Side-chain swaps in a nanobody against CutA

The target was the divalent-cation tolerance protein CutA from Micrococcaceae: MTQTPDAEPAPQSPRHVTVQTTADSSEAAEKLASAVVDAQLAACAQVSEIRSFYRWKGDVHHDPEWLVTFKTTASSAPEVQQMLLEQHPYEEPEIIVQPIISGSPGYLDWVSENSRGTGS

The starting nanobody, numbered sequentially like the target, was: EVQLVESGGGLVQPGGSLRLSCAASGFLMFRYRMSWVRQAPGKGLEWVATIRALSGGTDYVDSVKGRFTISRDNAKKSLYLQMNSLRAEDTAVYYCAKTLRKFGEFDSRGQGTLVTVSS

Modelled complex:
């Protein structure tokens, strides 16, 4: 009696992700970046100056902001999000998680090694 | 740099009205809760009112409910406090404050504007 082969593995959630937020000063962005990286929740954080265009209460705004992009693991991302939510100066900050579909293997291994978080 | 400049204070009789203004610069005001706090002579700071960033919802200390109205004009980068039915106990220096996300504590405040309610 031959066993029916198992179906192909289900699509998996990405093992590595980015987490992104924005701030209204380079100092605020750098503080968030340092807090997350110092807590070992992300392997690195990259800060970029951006221009934001958005609608709020009927008005269109366009302002400089600073984008912070964290490179981390799917398992650490909830803790990154929580730390950002707790420390962010905005009332309702942008905090989003984006999959890393692929990357150089040595880099992604380094991300995993340096994104241990509090994962008990 | 964050700047908050209050104006509109003065001497007013009990039952009178004043409108305080605050001009804000150096930060994205619409991203923050904004508050009025006050300090009566010889007293600590007292929170008076807060207006939320996105919802625009307002909260007031009980002693001013129904008499004071906080509002904001994001296009003018301004915060306002309309004070009606003023009482002697409202005498204080009033400060405009950028409020911390958690617990309603303020991050920065201006130099204040004096309101004196006296006969």
């Amino acid at each position: 009696m031959t066993q029916t082969p198992d179906a192909e593995p289900a699509p998996q959630s990405p093992r590595h992700v980015t987490v992104q937020t924005t701030a209204d000063s380079s100092e605020a962005a750098e503080k968030l970046a340092s807090a997350v990286v110092d807590a070992q929740l992300a392997a690195c954080a990259q800060v970029s100056e951006i221009r934001s265009f958005y609608r709020w209460k009927g008005d269109v705004h366009h302002d400089p902001e600073w984008l912070v992009t964290f490179k981390t693991t799917a398992s650490s991302a909830p803790e990154v999000q929580q730390m950002l939510l707790e420390q962010h100066p905005y009332e309702e900050p942008e905090i989003i998680v984006q999959p890393i579909i692929s990357g150089s293997p040595g880099y992604l291994d380094w991300v995993s090694e340096n994104s241990r978080g509090t994962g008990s | 740099e964050v700047q908050l400049v209050e104006s509109g204070g003065g001497l007013v009789q009990p039952g009178g009205s004043l409108r305080l203004s605050c001009a804000a610069s150096g930060f994205l005001m619409f991203r923050y809760r904004m508050s009025w706090v006050r300090q009566a002579p010889g007293k600590g700071l007292e929170w008076v009112a807060t207006i939320r960033a996105l919802s625009g919802g307002t909260d007031y200390v009980d002693s001013v409910k129904g008499r004071f109205t906080i509002s904001r004009d994001n296009a003018k980068k301004s915060l306002y406090l309309q004070m009606n039915s003023l009482r002697a106990e409202d005498t204080a220096v009033y400060y405009c404050a950028k409020t911390l996300r958690k617990f309603g504590e303020f991050d920065s405040r201006g130099q204040g504007t004096l309101v004196t309610v006296s006969s």

All structures, and every verdict on whether a swap strengthened, weakened or maintained binding, came from computation rather than measurement.

The first mutant was R33A, in the nanobody's CDR1, where the arginine lay against target E91 and formed a salt bridge with it. Predicted binding was essentially unchanged, and the starting design remained the parent sequence. Alanine only grazed E91, so the bridge seemed dispensable in this background.

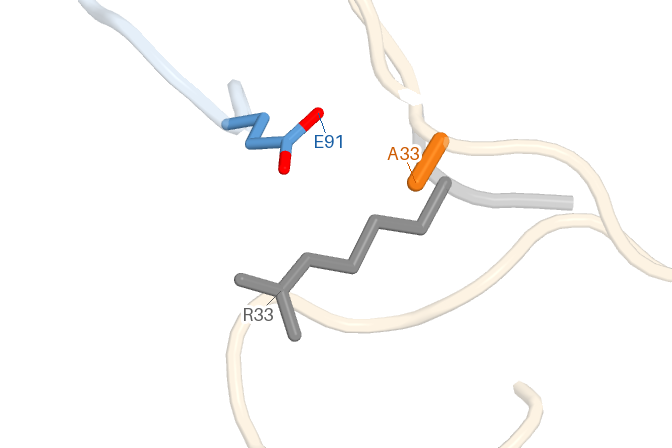
R33A beside target E91, with the old side chain in gray, the new one in orange and target residues in blue. These views use one predicted model apiece and draw its polar contacts as dashes; the text follows the consensus of the predictions, so the two can differ.

G56D+L100R+R101G combined one CDR2 swap with two in CDR3. G56 and L100 had no stable contacts, while R101 hydrogen-bonded to the backbone of target L85 and leaned on L85, Y90 and E91. Predicted affinity rose, and this became the parent sequence. D56 formed a salt bridge with target K57, R100 bonded to the backbone of target Q87 and rested on P89, and G101 made a main-chain hydrogen bond with that proline. Binder K102 also paired with target E92. Better charge pairing and a close backbone fit probably helped, although no single swap could be credited.

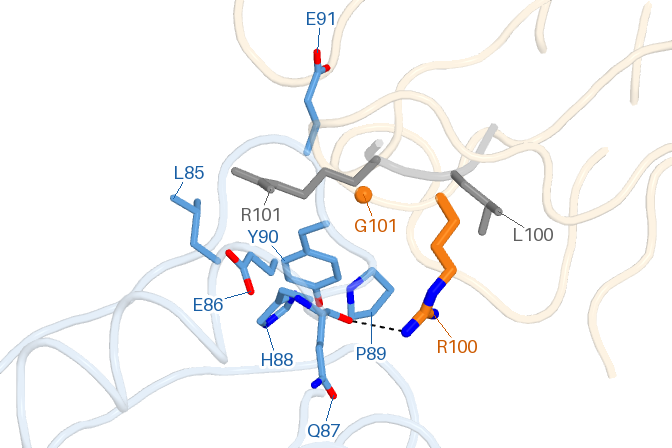
R101G and L100R along the target stretch from L85 to E91.

F30L replaced a CDR1 phenylalanine that sat against Y54 and W56, two aromatic strand residues of the target. The swap was predicted to stabilize the complex and was carried forward. Leucine touched both rings too, while binder L54 lost its contact with target E92. A smaller aliphatic side chain may have fitted this surface more comfortably while keeping it covered.

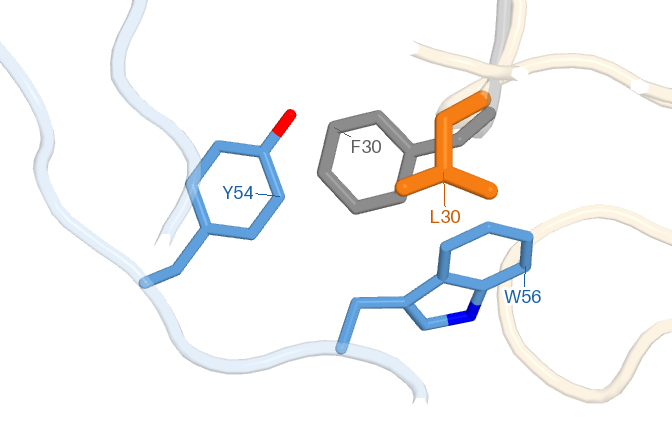
F30L against target Y54 and W56.

Next door in CDR1, M29I changed a methionine with no lasting hold on the target. Predicted binding improved, so I29 joined the parent sequence. Isoleucine made no regular contact either, and the binder gave up L30's contact with target Y54, R52's with target E91 and L54's backbone hydrogen bond to target W56. These contacts did not explain the gain, though an effect on the shape of CDR1 was possible.

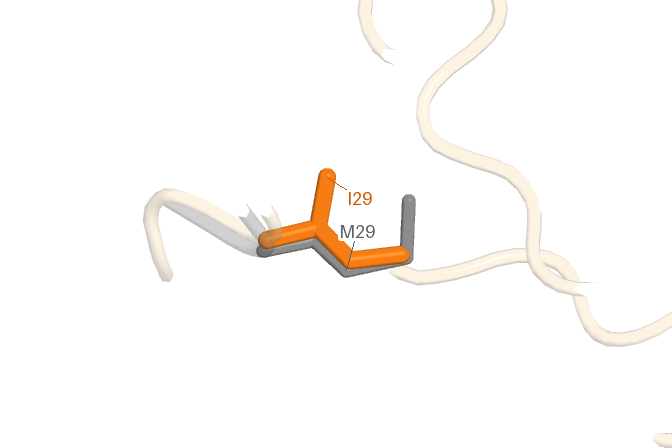
M29I, with no target residue near enough to be drawn.

L30F put phenylalanine back where leucine now touched only target W56. Predicted affinity fell, and L30 stayed. The ring reached target Y54 as well as W56, and binder L54 again met target E92, but framework residue N74 lost its hydrogen bonds to target Y54 and H61. The bulkier ring may have disturbed that neighboring polar patch. Leucine had now come out ahead in two backgrounds.

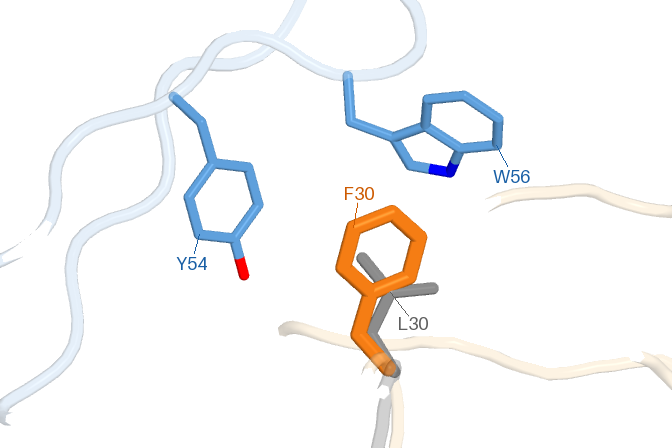
L30F with target Y54 and W56.

L28R placed a charge in CDR1, where leucine nestled against target D24, D63 and E65 and bonded to D24 through its backbone. Predicted binding was sharply reduced, and the swap was dropped. Yet arginine kept those contacts, reached target Y54 and formed salt bridges with D63 and E65, so the contacts alone gave no explanation. Perhaps stripping water from the charged groups and confining a long side chain cost more than the bridges returned.

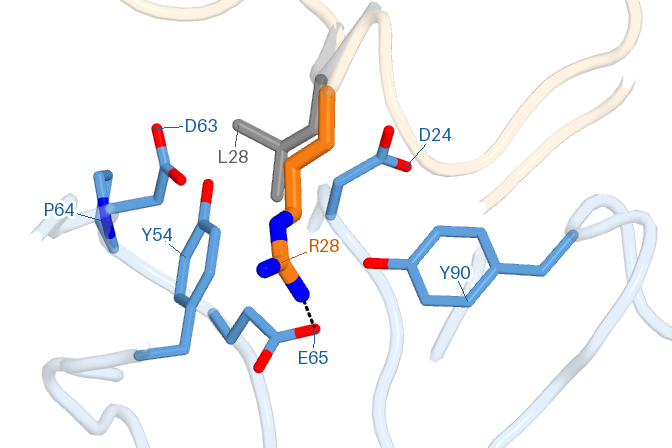
L28R among target D24, Y54, D63 and E65.

In CDR3, G101V added a side chain to the glycine whose main chain bonded to that of target P89. This was predicted to destabilize the complex, so glycine was retained. Valine touched target E91, but the backbone bond disappeared. Its branched side chain probably kept the loop from taking the shape that the bond required.

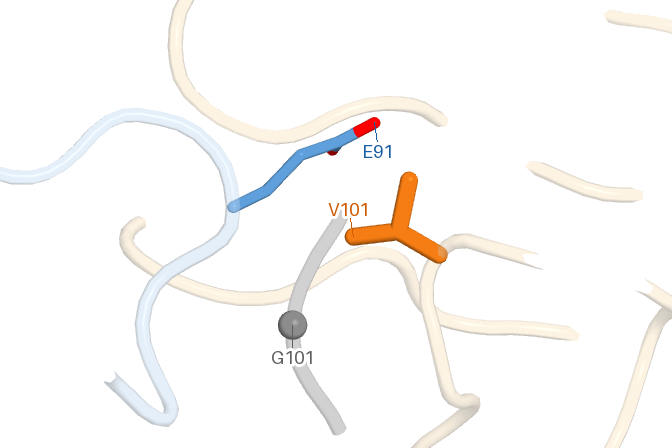
G101V near target E91, with the old binder laid onto the new pose.

L28I exchanged the leucine lying against target D24, D63 and E65 for its isomer. Predicted affinity held about level, and the parent sequence kept L28. Isoleucine reproduced the same contacts, including the backbone bond to D24, which suggested that a medium-sized aliphatic residue suited this site however it branched.

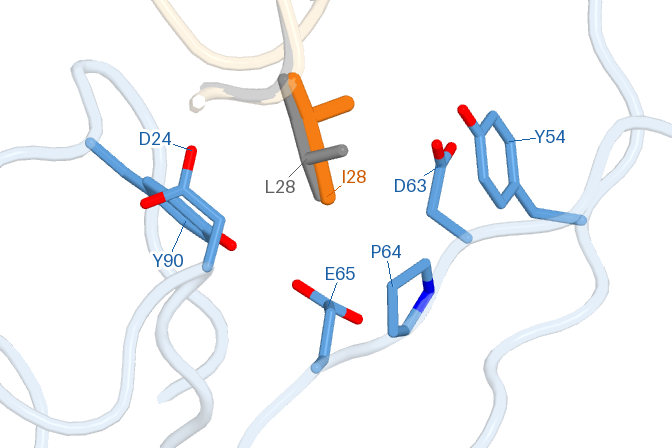
L28I among target D24, D63 and E65.

R31V shortened a CDR1 arginine that rested on target Y90 and shared a main-chain hydrogen bond with E91. Predicted affinity fell steeply, and R31 stayed. Valine preserved both interactions, leaving no obvious cause. Arginine had bridged to target E65 in the starting design, however, so losing a long, positive side chain near that acid may have mattered.

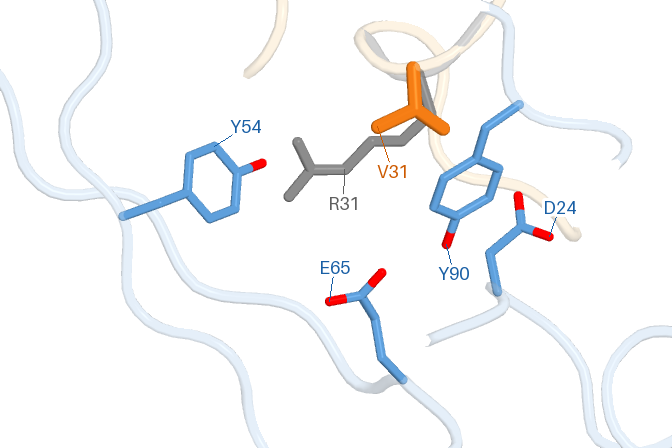
R31V with target D24, Y54, E65 and Y90.

Y32S removed a CDR1 tyrosine that hydrogen-bonded to target D24 and fitted against D24, P89 and Y90. The mutant was predicted to destabilize the complex severely and was set aside. Serine only brushed D24 and P89, and binder G101 lost its backbone bond to P89. The ring likely both filled this part of the interface and helped keep CDR3 seated on the target loop.

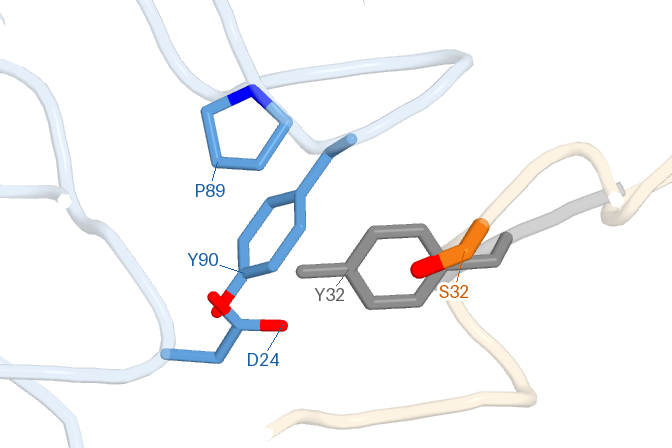
Y32S beside target D24, P89 and Y90.

L54R+R100K+F103D altered CDR2 and CDR3 together. Binder L54 had only skimmed target W56 and E92, R100 had bonded to the target Q87 backbone and lain on P89, and F103 had no consistent partner. Predicted binding was reduced, and none of the swaps was kept. R54 gained a backbone hydrogen bond to target W56, but K100 lost the Q87 bond and scarcely reached P89, while D103 stayed out of contact. Lysine's shorter reach was one plausible cause, though the other swaps could have contributed.

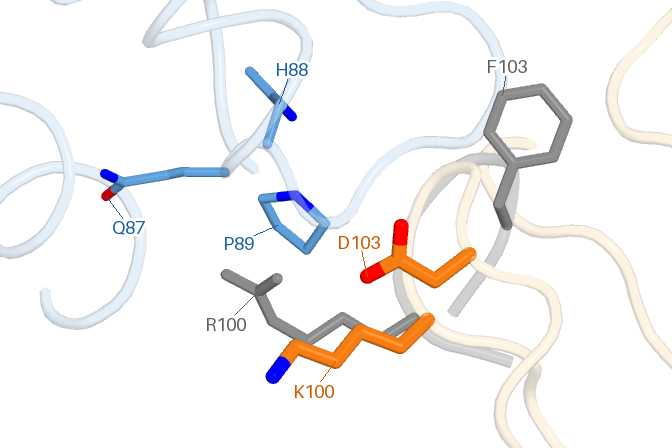
R100K and F103D with target Q87, H88 and P89.

In L30H+L54R+D56G, the outgoing binder residues were L30, which sat on target W56, the loosely engaged L54, and D56, which paired with target K57. There was a large fall in predicted affinity, leaving the parent sequence as it was. H30 hydrogen-bonded to target Y54 but left W56, and R54 made hydrogen bonds with target W56 and E92. The K57 salt bridge vanished, and binder N74 let go of target H61. The new polar bonds apparently could not make up for the lost hydrophobic cover and charge pairing, but each swap's share was unclear.

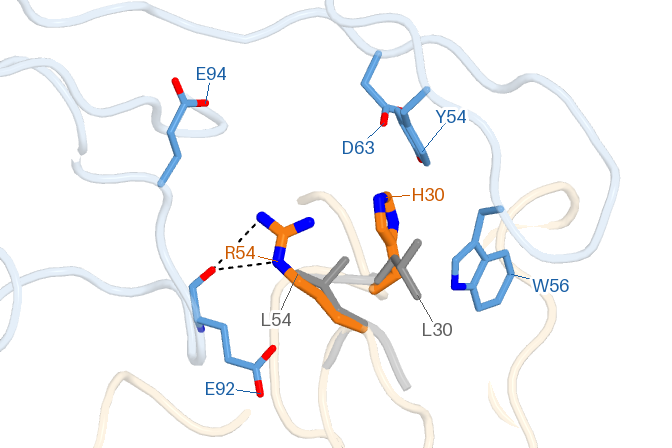
L30H and L54R near target Y54, W56, D63 and E92.

L54Y put an aromatic ring in place of the CDR2 leucine that made only glancing contact with target W56 and E92. It made no appreciable difference to predicted binding and was not adopted. The tyrosine was just as loosely engaged, so this side chain probably sat at the rim of the interface and contributed little.

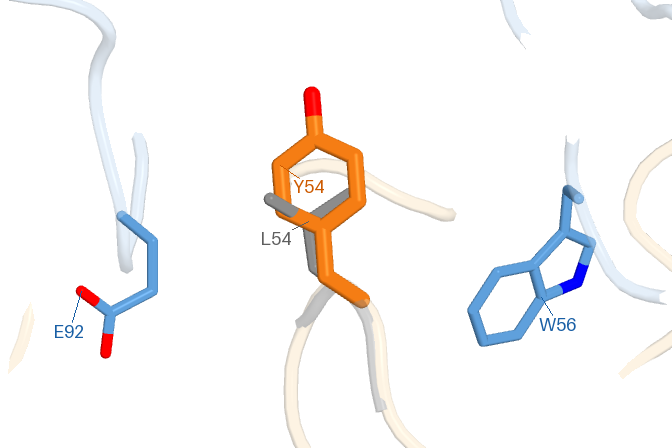
L54Y with target W56 and E92.

L28Y+L54K+R100M replaced the leucine against target D24, D63 and E65, the rim leucine near W56 and E92, and the arginine at target Q87 and P89. Predicted binding was greatly reduced, and the mutant went no further. The nanobody shifted on the target. Y28 bonded to the backbone of target P64 but lost E65, K54 hardly reached target K57, and M100 kept P89 without the Q87 bond. Binder N74 also lost its bonds to target Y54 and H61. An oversized residue at 28 may have displaced the binder, although the swaps could not be separated.

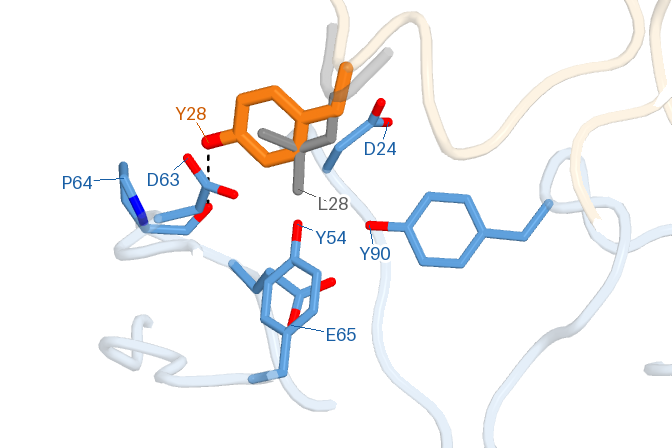
L28Y among target D24, D63, P64 and E65.

L28I+L30F+R100K made conservative swaps at the binder residues touching, respectively, the target's acidic patch around D24, its W56, and its Q87 and P89. Together they were predicted to destabilize the complex and were not retained. I28 behaved like leucine, F30 touched target Y54 and W56, and binder N74 lost its packing against target H61. K100 stayed on P89 but lacked the Q87 bond and sat near the like charge of target K31. Given the single mutants, L30F was a likelier cause than L28I, with lysine possibly adding to the loss.

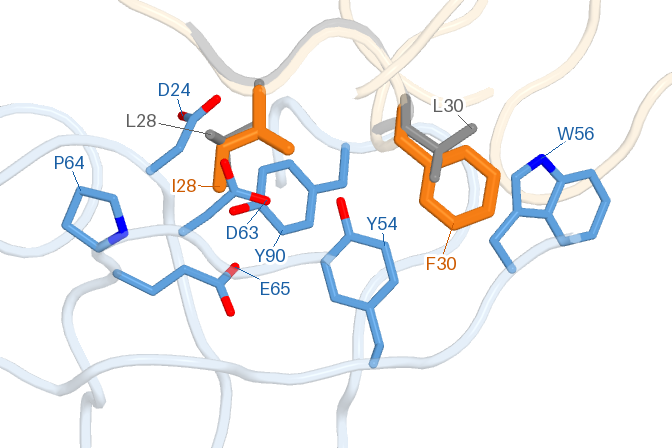
L28I and L30F with target D24, Y54, W56, D63 and E65.

T99W enlarged a CDR3 threonine that made slight contact with target P89. Predicted affinity rose, and W99 entered the parent sequence. The tryptophan had no persistent target contact itself, but binder L30 regained target Y54, and both the L54 backbone and D56 of the binder engaged target W56. The benefit therefore looked indirect, perhaps arising from firmer packing of the nanobody's own loops.

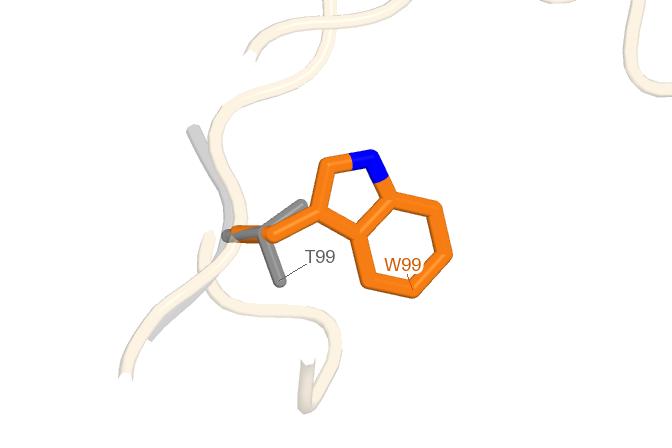
T99W, with no target residue within drawing distance.

R33A was then made in this parent sequence, again removing the arginine that lay against target E91 and bridged to it. Predicted binding was strongly reduced, so R33 stayed. Alanine once more only grazed E91, while at target W56 binder D56 lost contact and L54 gained some packing. The local change matched the earlier, neutral one and did not explain the difference. The remodeled interface may have depended more on this salt bridge.

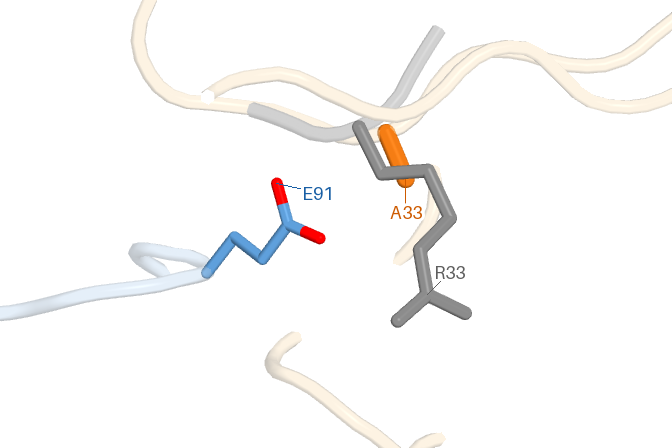
R33A in the W99 background, beside target E91.

The best design carried M29I+F30L+G56D+T99W+L100R+R101G and had much better predicted binding than the start: EVQLVESGGGLVQPGGSLRLSCAASGFLILRYRMSWVRQAPGKGLEWVATIRALSDGTDYVDSVKGRFTISRDNAKKSLYLQMNSLRAEDTAVYYCAKWRGKFGEFDSRGQGTLVTVSS

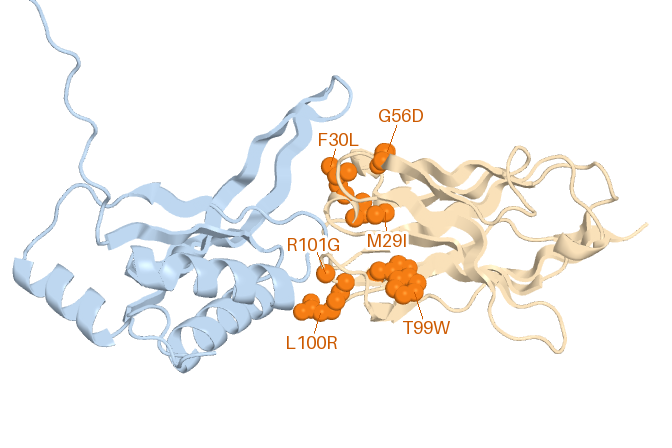
The whole final complex, with the target in pale blue, the binder in pale orange and side chains that differ from the start as orange spheres.

The predictions favored a binder anchored by CDR1. That meant leucine or isoleucine at 28 against target D24, D63 and E65, leucine at 30 on target Y54 and W56, arginine at 31 by target E65 and Y90, and tyrosine at 32 spanning target D24, P89 and Y90. Complementary charges surrounded this core, with binder R33 and R52 at target E91, binder K102 at target E92, and binder D56 at target K57. In CDR3, arginine at 100 and glycine at 101 bonded to the target backbone at Q87 and P89, while framework N74 bonded to target Y54 and H61. Binder I29 and W99 were favored without holding the target directly, and binder position 54 accepted leucine or tyrosine.

The predictions argued against arginine at binder position 28 despite its acidic neighbors, phenylalanine at 30, valine at 101, and small replacements at 31, 32 or, in the best design, 33. Mutants with tyrosine at 28, histidine at 30, or a replacement for D56 or R100 also fared worse, though only combinations were tried. Extra contacts did not reliably raise predicted affinity, and a swap that was neutral in one background was costly in another.